# Nanobody variants against a Flavobacterium STAS domain protein

The surface covered by this nanobody was a mostly helical patch on a STAS domain-containing protein from Flavobacterium, with a few loop residues alongside. The outcomes here rest on predicted structures and interfaces, not on measured affinities.

Target sequence: MRTRVLTLKPLVMSLKITCNSEIYEINGNMGAQNINSVVNYFHSLINTHPKRIQILFEKDQEIDRICVRALYLLYKKAVSEHVVFQIFSKSKKIEKMFKDEKINHILRKVNL

Starting nanobody: EVQLVESGGGLVQAGGSLRLSCVASGIDHGLYFMAWYRQPPGNERDWVATIFGDEVYYADSVKGRFTVSRDNAKNTLYLQMNSLEPEDTATYYCWDLMDFIWGQGTLVTVSS

Backbone model:
């Protein structure tokens, strides 16, 4: 009952977003081919004014630079709408990409 | 206020070409992060192409046939569509990823 699976269109790659207790786990690699679906999904979600949105990237996942910038734009939109928007990553590759783009300050530490 | 207006759509024979325009007003980011989408009749919007800085990404179905460019002096994003096929028939939209807004769309009909 607490888990929902949101499958993005098959033509965009095997990217799946799973929601469990308000944590959105992204499975698969995020790139230009599927960033439009991700942005539209979370942008619509932000506009419902939930308490918070938490996104978790698992170990060994990768994302492209374009996707890191898109997530930052979503973060800024959430702040302007007074929605808590938190991004957690278990992937060192993703952490490095955020650091290279100089926006690693929006990443939160994963506490297990 | 940010507004996007698409134009240049119309009826064209298969194998033909069209150039779509998206004129932006109220934008201060120089069309840095923009996309083209299309919605075939009775279907959902599909990603066509994304421009991010100097990089352009294309959906596989349009690669080699479609070209994105912009003219910052006119605040205009372009989609040059060559070798058009009936499957390219759709309403074409520009999308501003910086401001999270859509244009109103322009209809392209490709006849056999």
């Amino acid at each position: 009952m607490r888990t929902r699976v949101l499958t993005l269109k098959p033509l965009v790659m095997s990217l799946k977003i799973t929601c469990n207790s308000e944590i959105y786990e992204i499975n698969g690699n995020m790139g230009a081919q599927n960033i439009n679906s991700v942005v539209n999904y979370f942008h619509s979600l932000i506009n419902t004014h939930p308490k918070r949105i938490q996104i978790l990237f698992e170990k060994d996942q990768e994302i492209d630079r374009i996707c890191v910038r898109a997530l930052y734009l979503l973060y800024k939109k959430a702040v302007s709408e007074h929605v808590v928007f938190q991004i957690f990553s278990k992937s060192k590759k993703i952490e490095k990409m955020f650091k290279d783009e100089k926006i690693n300050h929006i990443l939160r530490k994963v506490n297990l | 206020e940010v507004q996007l207006v698409e134009s240049g759509g119309g009826l064209v024979q298969a194998g033909g070409s069209l150039r779509l325009s998206c004129v932006a007003s109220g934008i201060d980011h120089g069309l840095y992060f923009m996309a083209w989408y299309r919605q075939p009749p009775g279907n959902e919007r599909d990603w066509v192409a994304t421009i991010f800085g100097d990089e352009v990404y294309y959906a596989d179905s349009v690669k080699g046939r479609f070209t994105v460019s912009r003219d910052n002096a006119k605040n205009t994003l372009y989609l040059q569509m060559n070798s058009l096929e009936p499957e390219d028939t759709a309403t074409y939209y520009c999308w501003d990823l910086m401001d999270f807004i859509w244009g109103q769309g322009t209809l392209v009909t490709v006849s056999s």

Numbering is sequential along each chain, not by an antibody scheme. Each variant was built on and compared with the template, the best design up to that point. All mutations were in the binder.

## 1. M98Q

M98 in CDR3 had no assignable contacts, since the starting nanobody could not be placed reliably on the target. Glutamine was predicted to improve binding, and the variant became the template. Q98 packed against target L73. Its amide may suit a partly exposed site better than methionine, though one contact hardly explains the emergence of a defined pose.

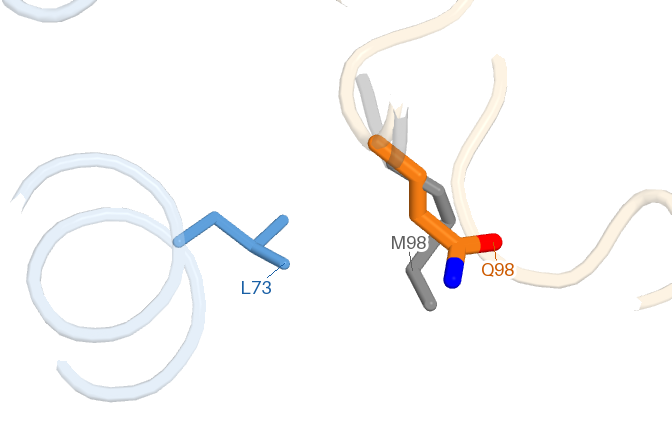
M98Q beside target L73, with the old side chain gray, the new one orange and target residues blue. In every panel, a dashed line is a polar contact in that particular model; the text goes by what most predictions agree on, which may be fewer bonds.

## 2. T50P

T50 in CDR2 formed a hydrogen bond with target N36. The predicted effect of proline was strongly negative, and the template was kept. No reliable pose remained. Proline lacks both the hydroxyl and a backbone NH, and may have distorted the strand leading into the loop.

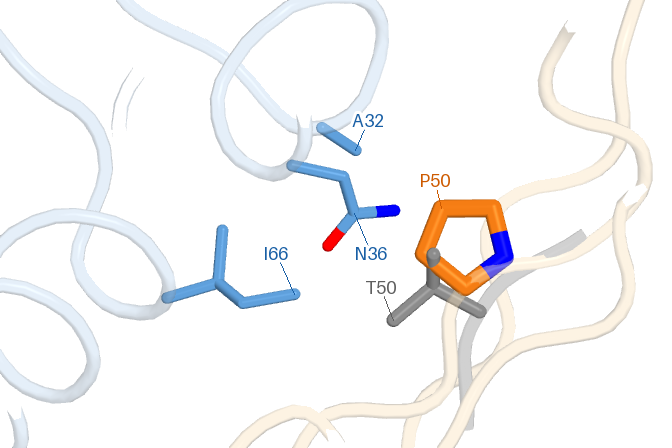
T50P overlaid on the template's pose, with target A32, N36 and I66.

## 3. F52M/W95F

F52 in CDR2 lay against target R65, I66 and R69, and W95 in CDR3 against target N36 and N40. The pair was predicted to be neutral and was not adopted. M52 kept the same three partners, while F95 only grazed N40. At this stage, other hydrophobic side chains apparently served about as well.

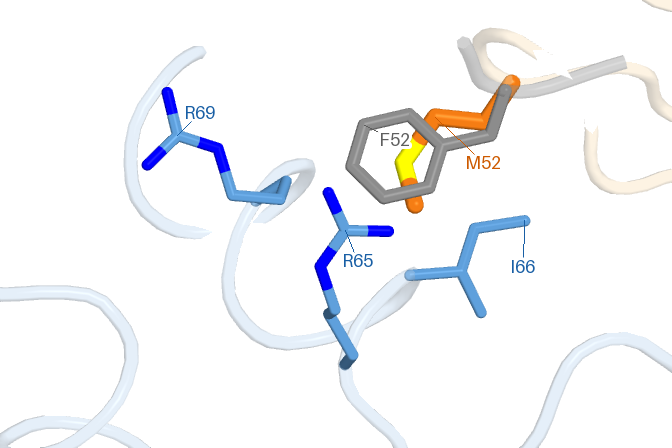
F52M with target R65, I66 and R69.

## 4. F33S/F100V

F33 in CDR1 covered target I66, A70 and L73, while F100 in CDR3 reached target V39, H43, L73, L74 and K77. The variant was computed to be highly unfavorable and was dropped. It could not be docked with confidence, probably because two smaller side chains left too much hydrophobic surface uncovered. Their individual costs were not separated.

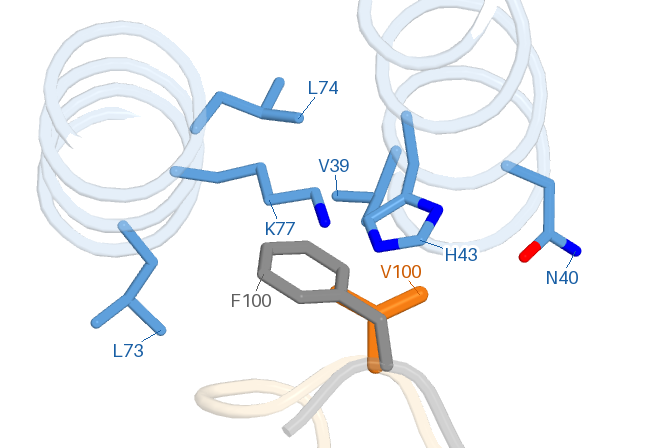
F100V with target V39, N40, H43, L73, L74 and K77.

## 5. Y32D/Y57R

Y32 in CDR1 had no consistent partner, and Y57 in CDR2 rested on target A32 and I66. These mutations were expected to enhance affinity, and both entered the template. D32 also lacked a steady contact. R57 stayed against A32 and formed a salt bridge with target D64. That bridge may have outweighed the nearby positive charge of target R65 and the loss of the binder's T50 hydrogen bond to N36 and W95 packing on N40.

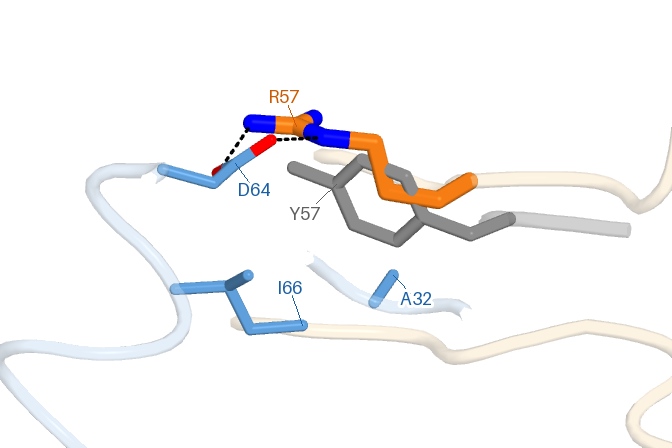
Y57R with target A32, D64 and I66.

## 6. F52Y/L97V

F52 still packed against target R65, I66 and R69, while L97 in CDR3 only brushed target L73. The predicted effect was positive, so both mutations were carried forward. Y52 preserved the packing and added a hydrogen bond to R69, a plausible source of the gain. V97 lightly touched target I35 and L73. Elsewhere, binder F33 reached I35, R57 reached I66, and framework Y37 hydrogen-bonded to the backbone of target N36.

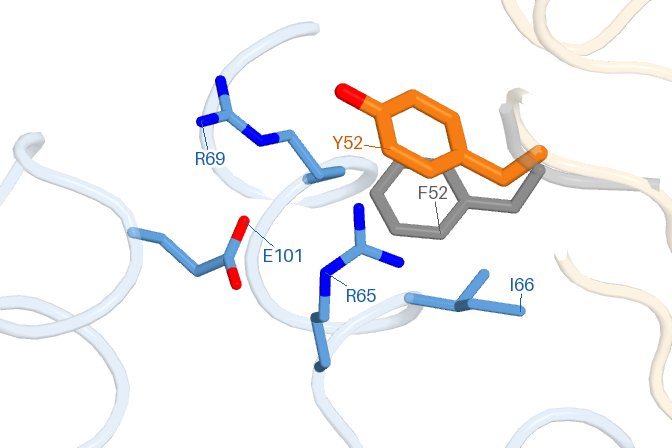
F52Y with target R65, I66, R69 and E101.

## 7. F33Y/F100L

F33 now contacted target I35, I66, R69, A70 and L73, and F100 contacted target V39, H43, L73 and K77. The pair was predicted to impair binding severely and was discarded. The model gave no dependable pose. A hydroxyl at 33 may have been hard to bury, or leucine may have fitted poorly in place of the flat ring at 100.

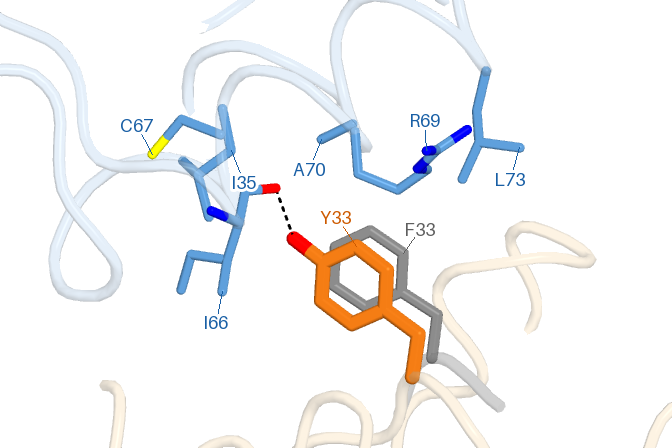
F33Y with target I35, I66, C67, R69, A70 and L73.

## 8. F33I/G53E

F33 had the same five partners, whereas G53 in CDR2 made no lasting contact. The combination was computed to be favorable and became the template. I33 kept all those partners except I35, and E53 formed a salt bridge with target R65. Binder D32 now paired with target R69 and packed against L73, and binder E55 settled against R65, although Y37 lost its hydrogen bond. Better charge pairing with the two arginines was the likely benefit, perhaps helped by the smaller residue at 33.

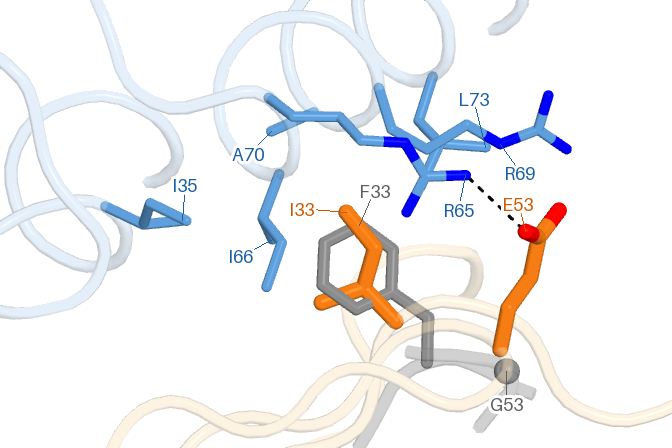
F33I/G53E with target I35, R65, I66, R69, A70 and L73.

## 9. E55D/V56T

In CDR2, E55 both packed against target R65 and formed a salt bridge with it, while V56 had no regular partner. The variant was predicted to be beneficial and replaced the template. D55 retained the bridge without the packing, and T56 made no steady contact either. The contacts did not explain the gain.

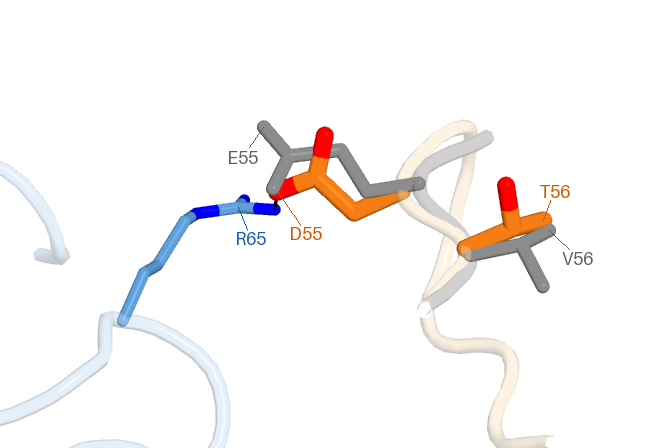
E55D/V56T with target R65.

## 10. I33D/W95L

I33 sat against target I66, R69, A70 and L73, and W95 against target I35, N36 and V39. The mutations were expected to reduce affinity sharply and were not kept. The nanobody adopted a different pose, with D33 packed against and salt-bridged to target R65, and L95 on I66. A charge at a hydrophobic site, together with the loss of the large indole, probably undermined the earlier arrangement.

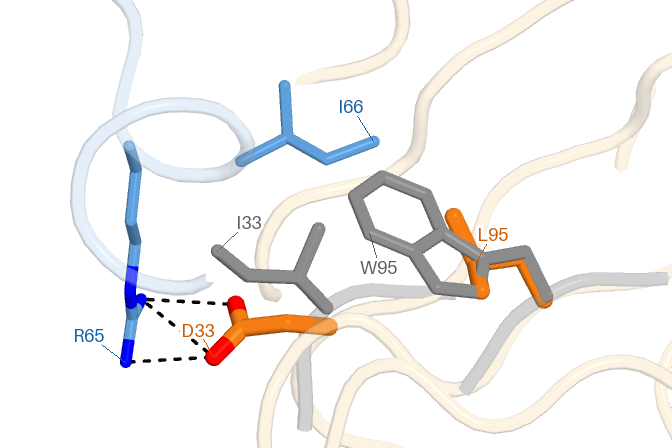
I33D/W95L with target R65 and I66, the template superimposed on the variant's pose.

## 11. T50F/W95F

T50 now packed against target I66, and W95 still against target I35, N36 and V39. The pair was predicted to be strongly deleterious, leaving the template unchanged. No convincing pose was found. W95F had been tolerated in variant 3, which points to crowding by F50, although W95 had since shifted partners and might have become more important.

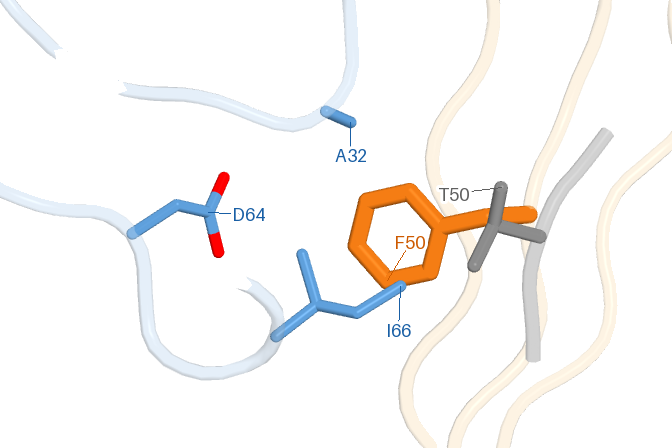
T50F with target A32, D64 and I66.

## 12. D32T/Y52M

D32 formed a salt bridge with target R69 and packed against L73. Y52 hydrogen-bonded to the same arginine while lying against target R65, I66 and R69. The predicted effect was markedly negative, and neither mutation was retained. T32 merely grazed L73, and M52 kept only the packing. Binder I33 lost I66, while framework E44 touched target K9. Removing both polar interactions with R69 was the likely cause.

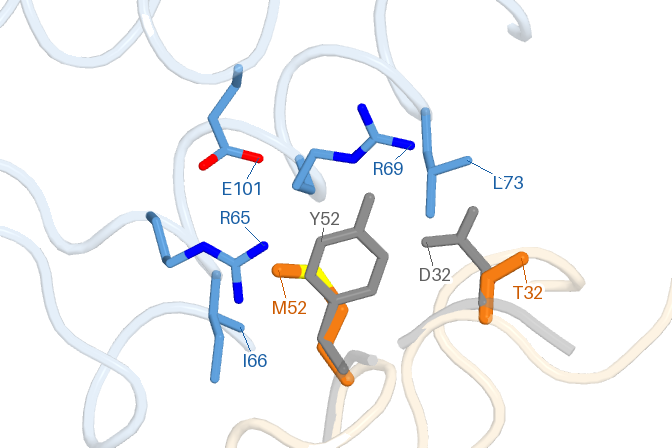
D32T/Y52M with target R65, I66, R69, L73 and E101.

## 13. D32M

D32, the partner of target R69 and L73, was next mutated alone. Methionine was computed to be very unfavorable and was rejected. M32 held no steady contact, and binder I33 and V97 lost their packing on target L73 and V39, respectively. The aspartate therefore seemed to supply a salt bridge that also helped seat the hydrophobic contacts.

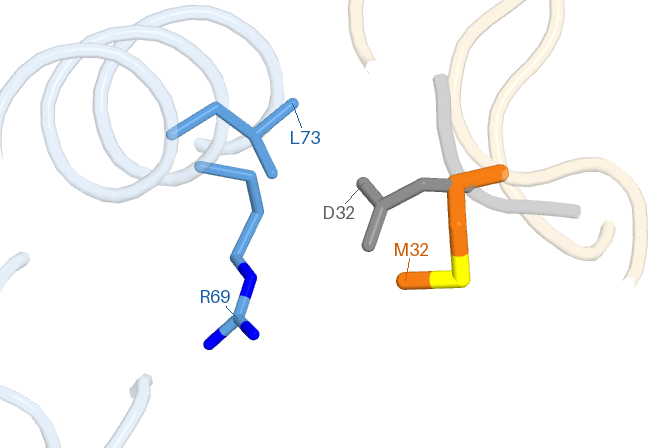
D32M with target R69 and L73.

## 14. W95R/F100N

W95 covered target I35, N36 and V39, and F100 covered target V39, H43, L74 and K77. A large reduction in affinity was expected for this variant, so the template stood. The pose became uncertain. Charged and polar side chains were probably poor substitutes for two aromatics on this largely nonpolar surface.

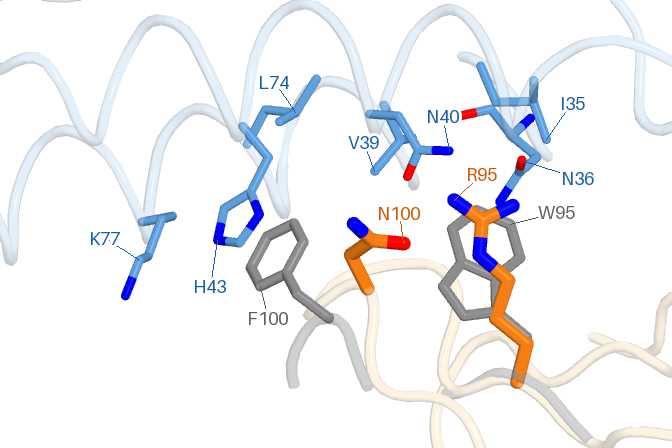
W95R/F100N overlaid on the template's pose, with target I35, N36, V39, N40, H43, L74 and K77.

## 15. E53V

E53 formed a salt bridge with target R65. Valine was predicted to impair binding and was not carried forward. V53 made only glancing contact with R65, and binder D55 lost its own bridge to that arginine, suggesting that E53 helped hold R65 in place for both acids.

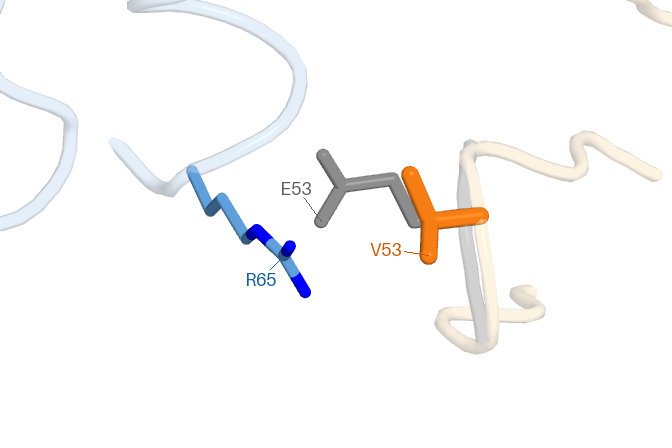
E53V with target R65.

## 16. I33L/D55E

I33 packed against target I66, R69, A70 and L73, and D55 paired with target R65. The predicted effect was negligible, and the template was retained. L33 kept every partner but L73, while E55 maintained the salt bridge and added packing on R65. Both positions appeared to tolerate a close chemical relative, though opposing effects could have cancelled.

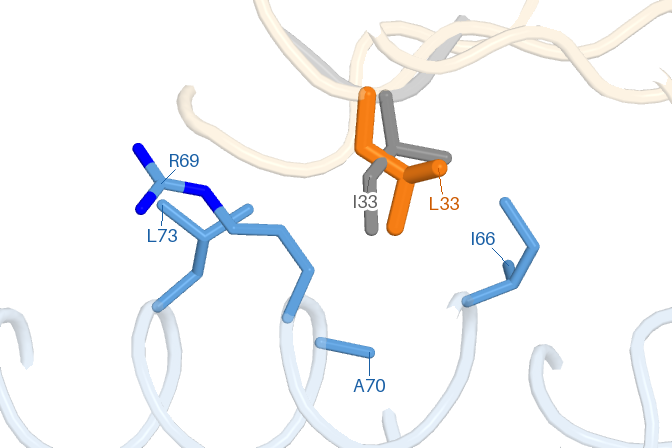
I33L with target I66, R69, A70 and L73.

## Final design and target preferences

The best design was variant 9, carrying Y32D/F33I/F52Y/G53E/E55D/V56T/Y57R/L97V/M98Q. It had a confidently modelled interface and was predicted to bind far better than the starting nanobody.

Final sequence: EVQLVESGGGLVQAGGSLRLSCVASGIDHGLDIMAWYRQPPGNERDWVATIYEDDTRYADSVKGRFTVSRDNAKNTLYLQMNSLEPEDTATYYCWDVQDFIWGQGTLVTVSS

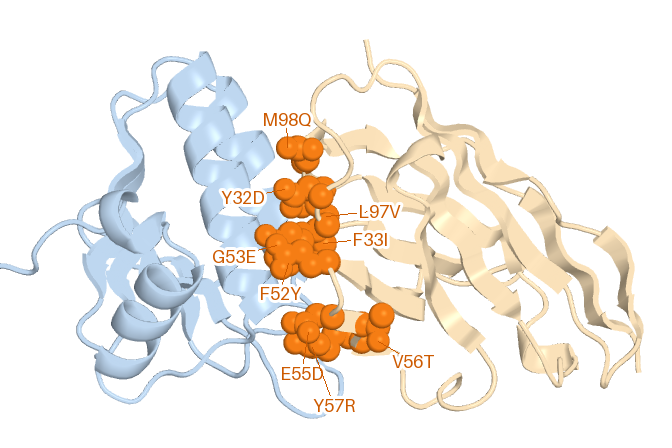
The final complex, with the target pale blue, the binder pale orange and side chains that differ from the start as orange spheres.

The predictions favored a hydrophobic center bordered by complementary charges. Target R69 was best served by binder D32 and the Y52 hydroxyl, target R65 by E53 and an acid at 55, and target D64 by R57. Single mutations supported D32 and E53 most directly, as well as Q98 beside target L73.

In the center, the predictions favored a nonpolar residue such as isoleucine or leucine at binder position 33, against target I66 and A70. They also favored keeping W95 over target I35, N36 and V39, and F100 over V39, H43, L74 and K77. Binder V97 and T50 added packing, as did framework Y37, W47 and W102 around target A32, Q33 and N36.

The changes to avoid were loss of the acid at 32 or 53 and proline at 50. On evidence from paired mutations only, the predictions also disfavored a bulky residue at 50, a hydroxyl or charge at 33, and nonaromatic residues at 95 and 100.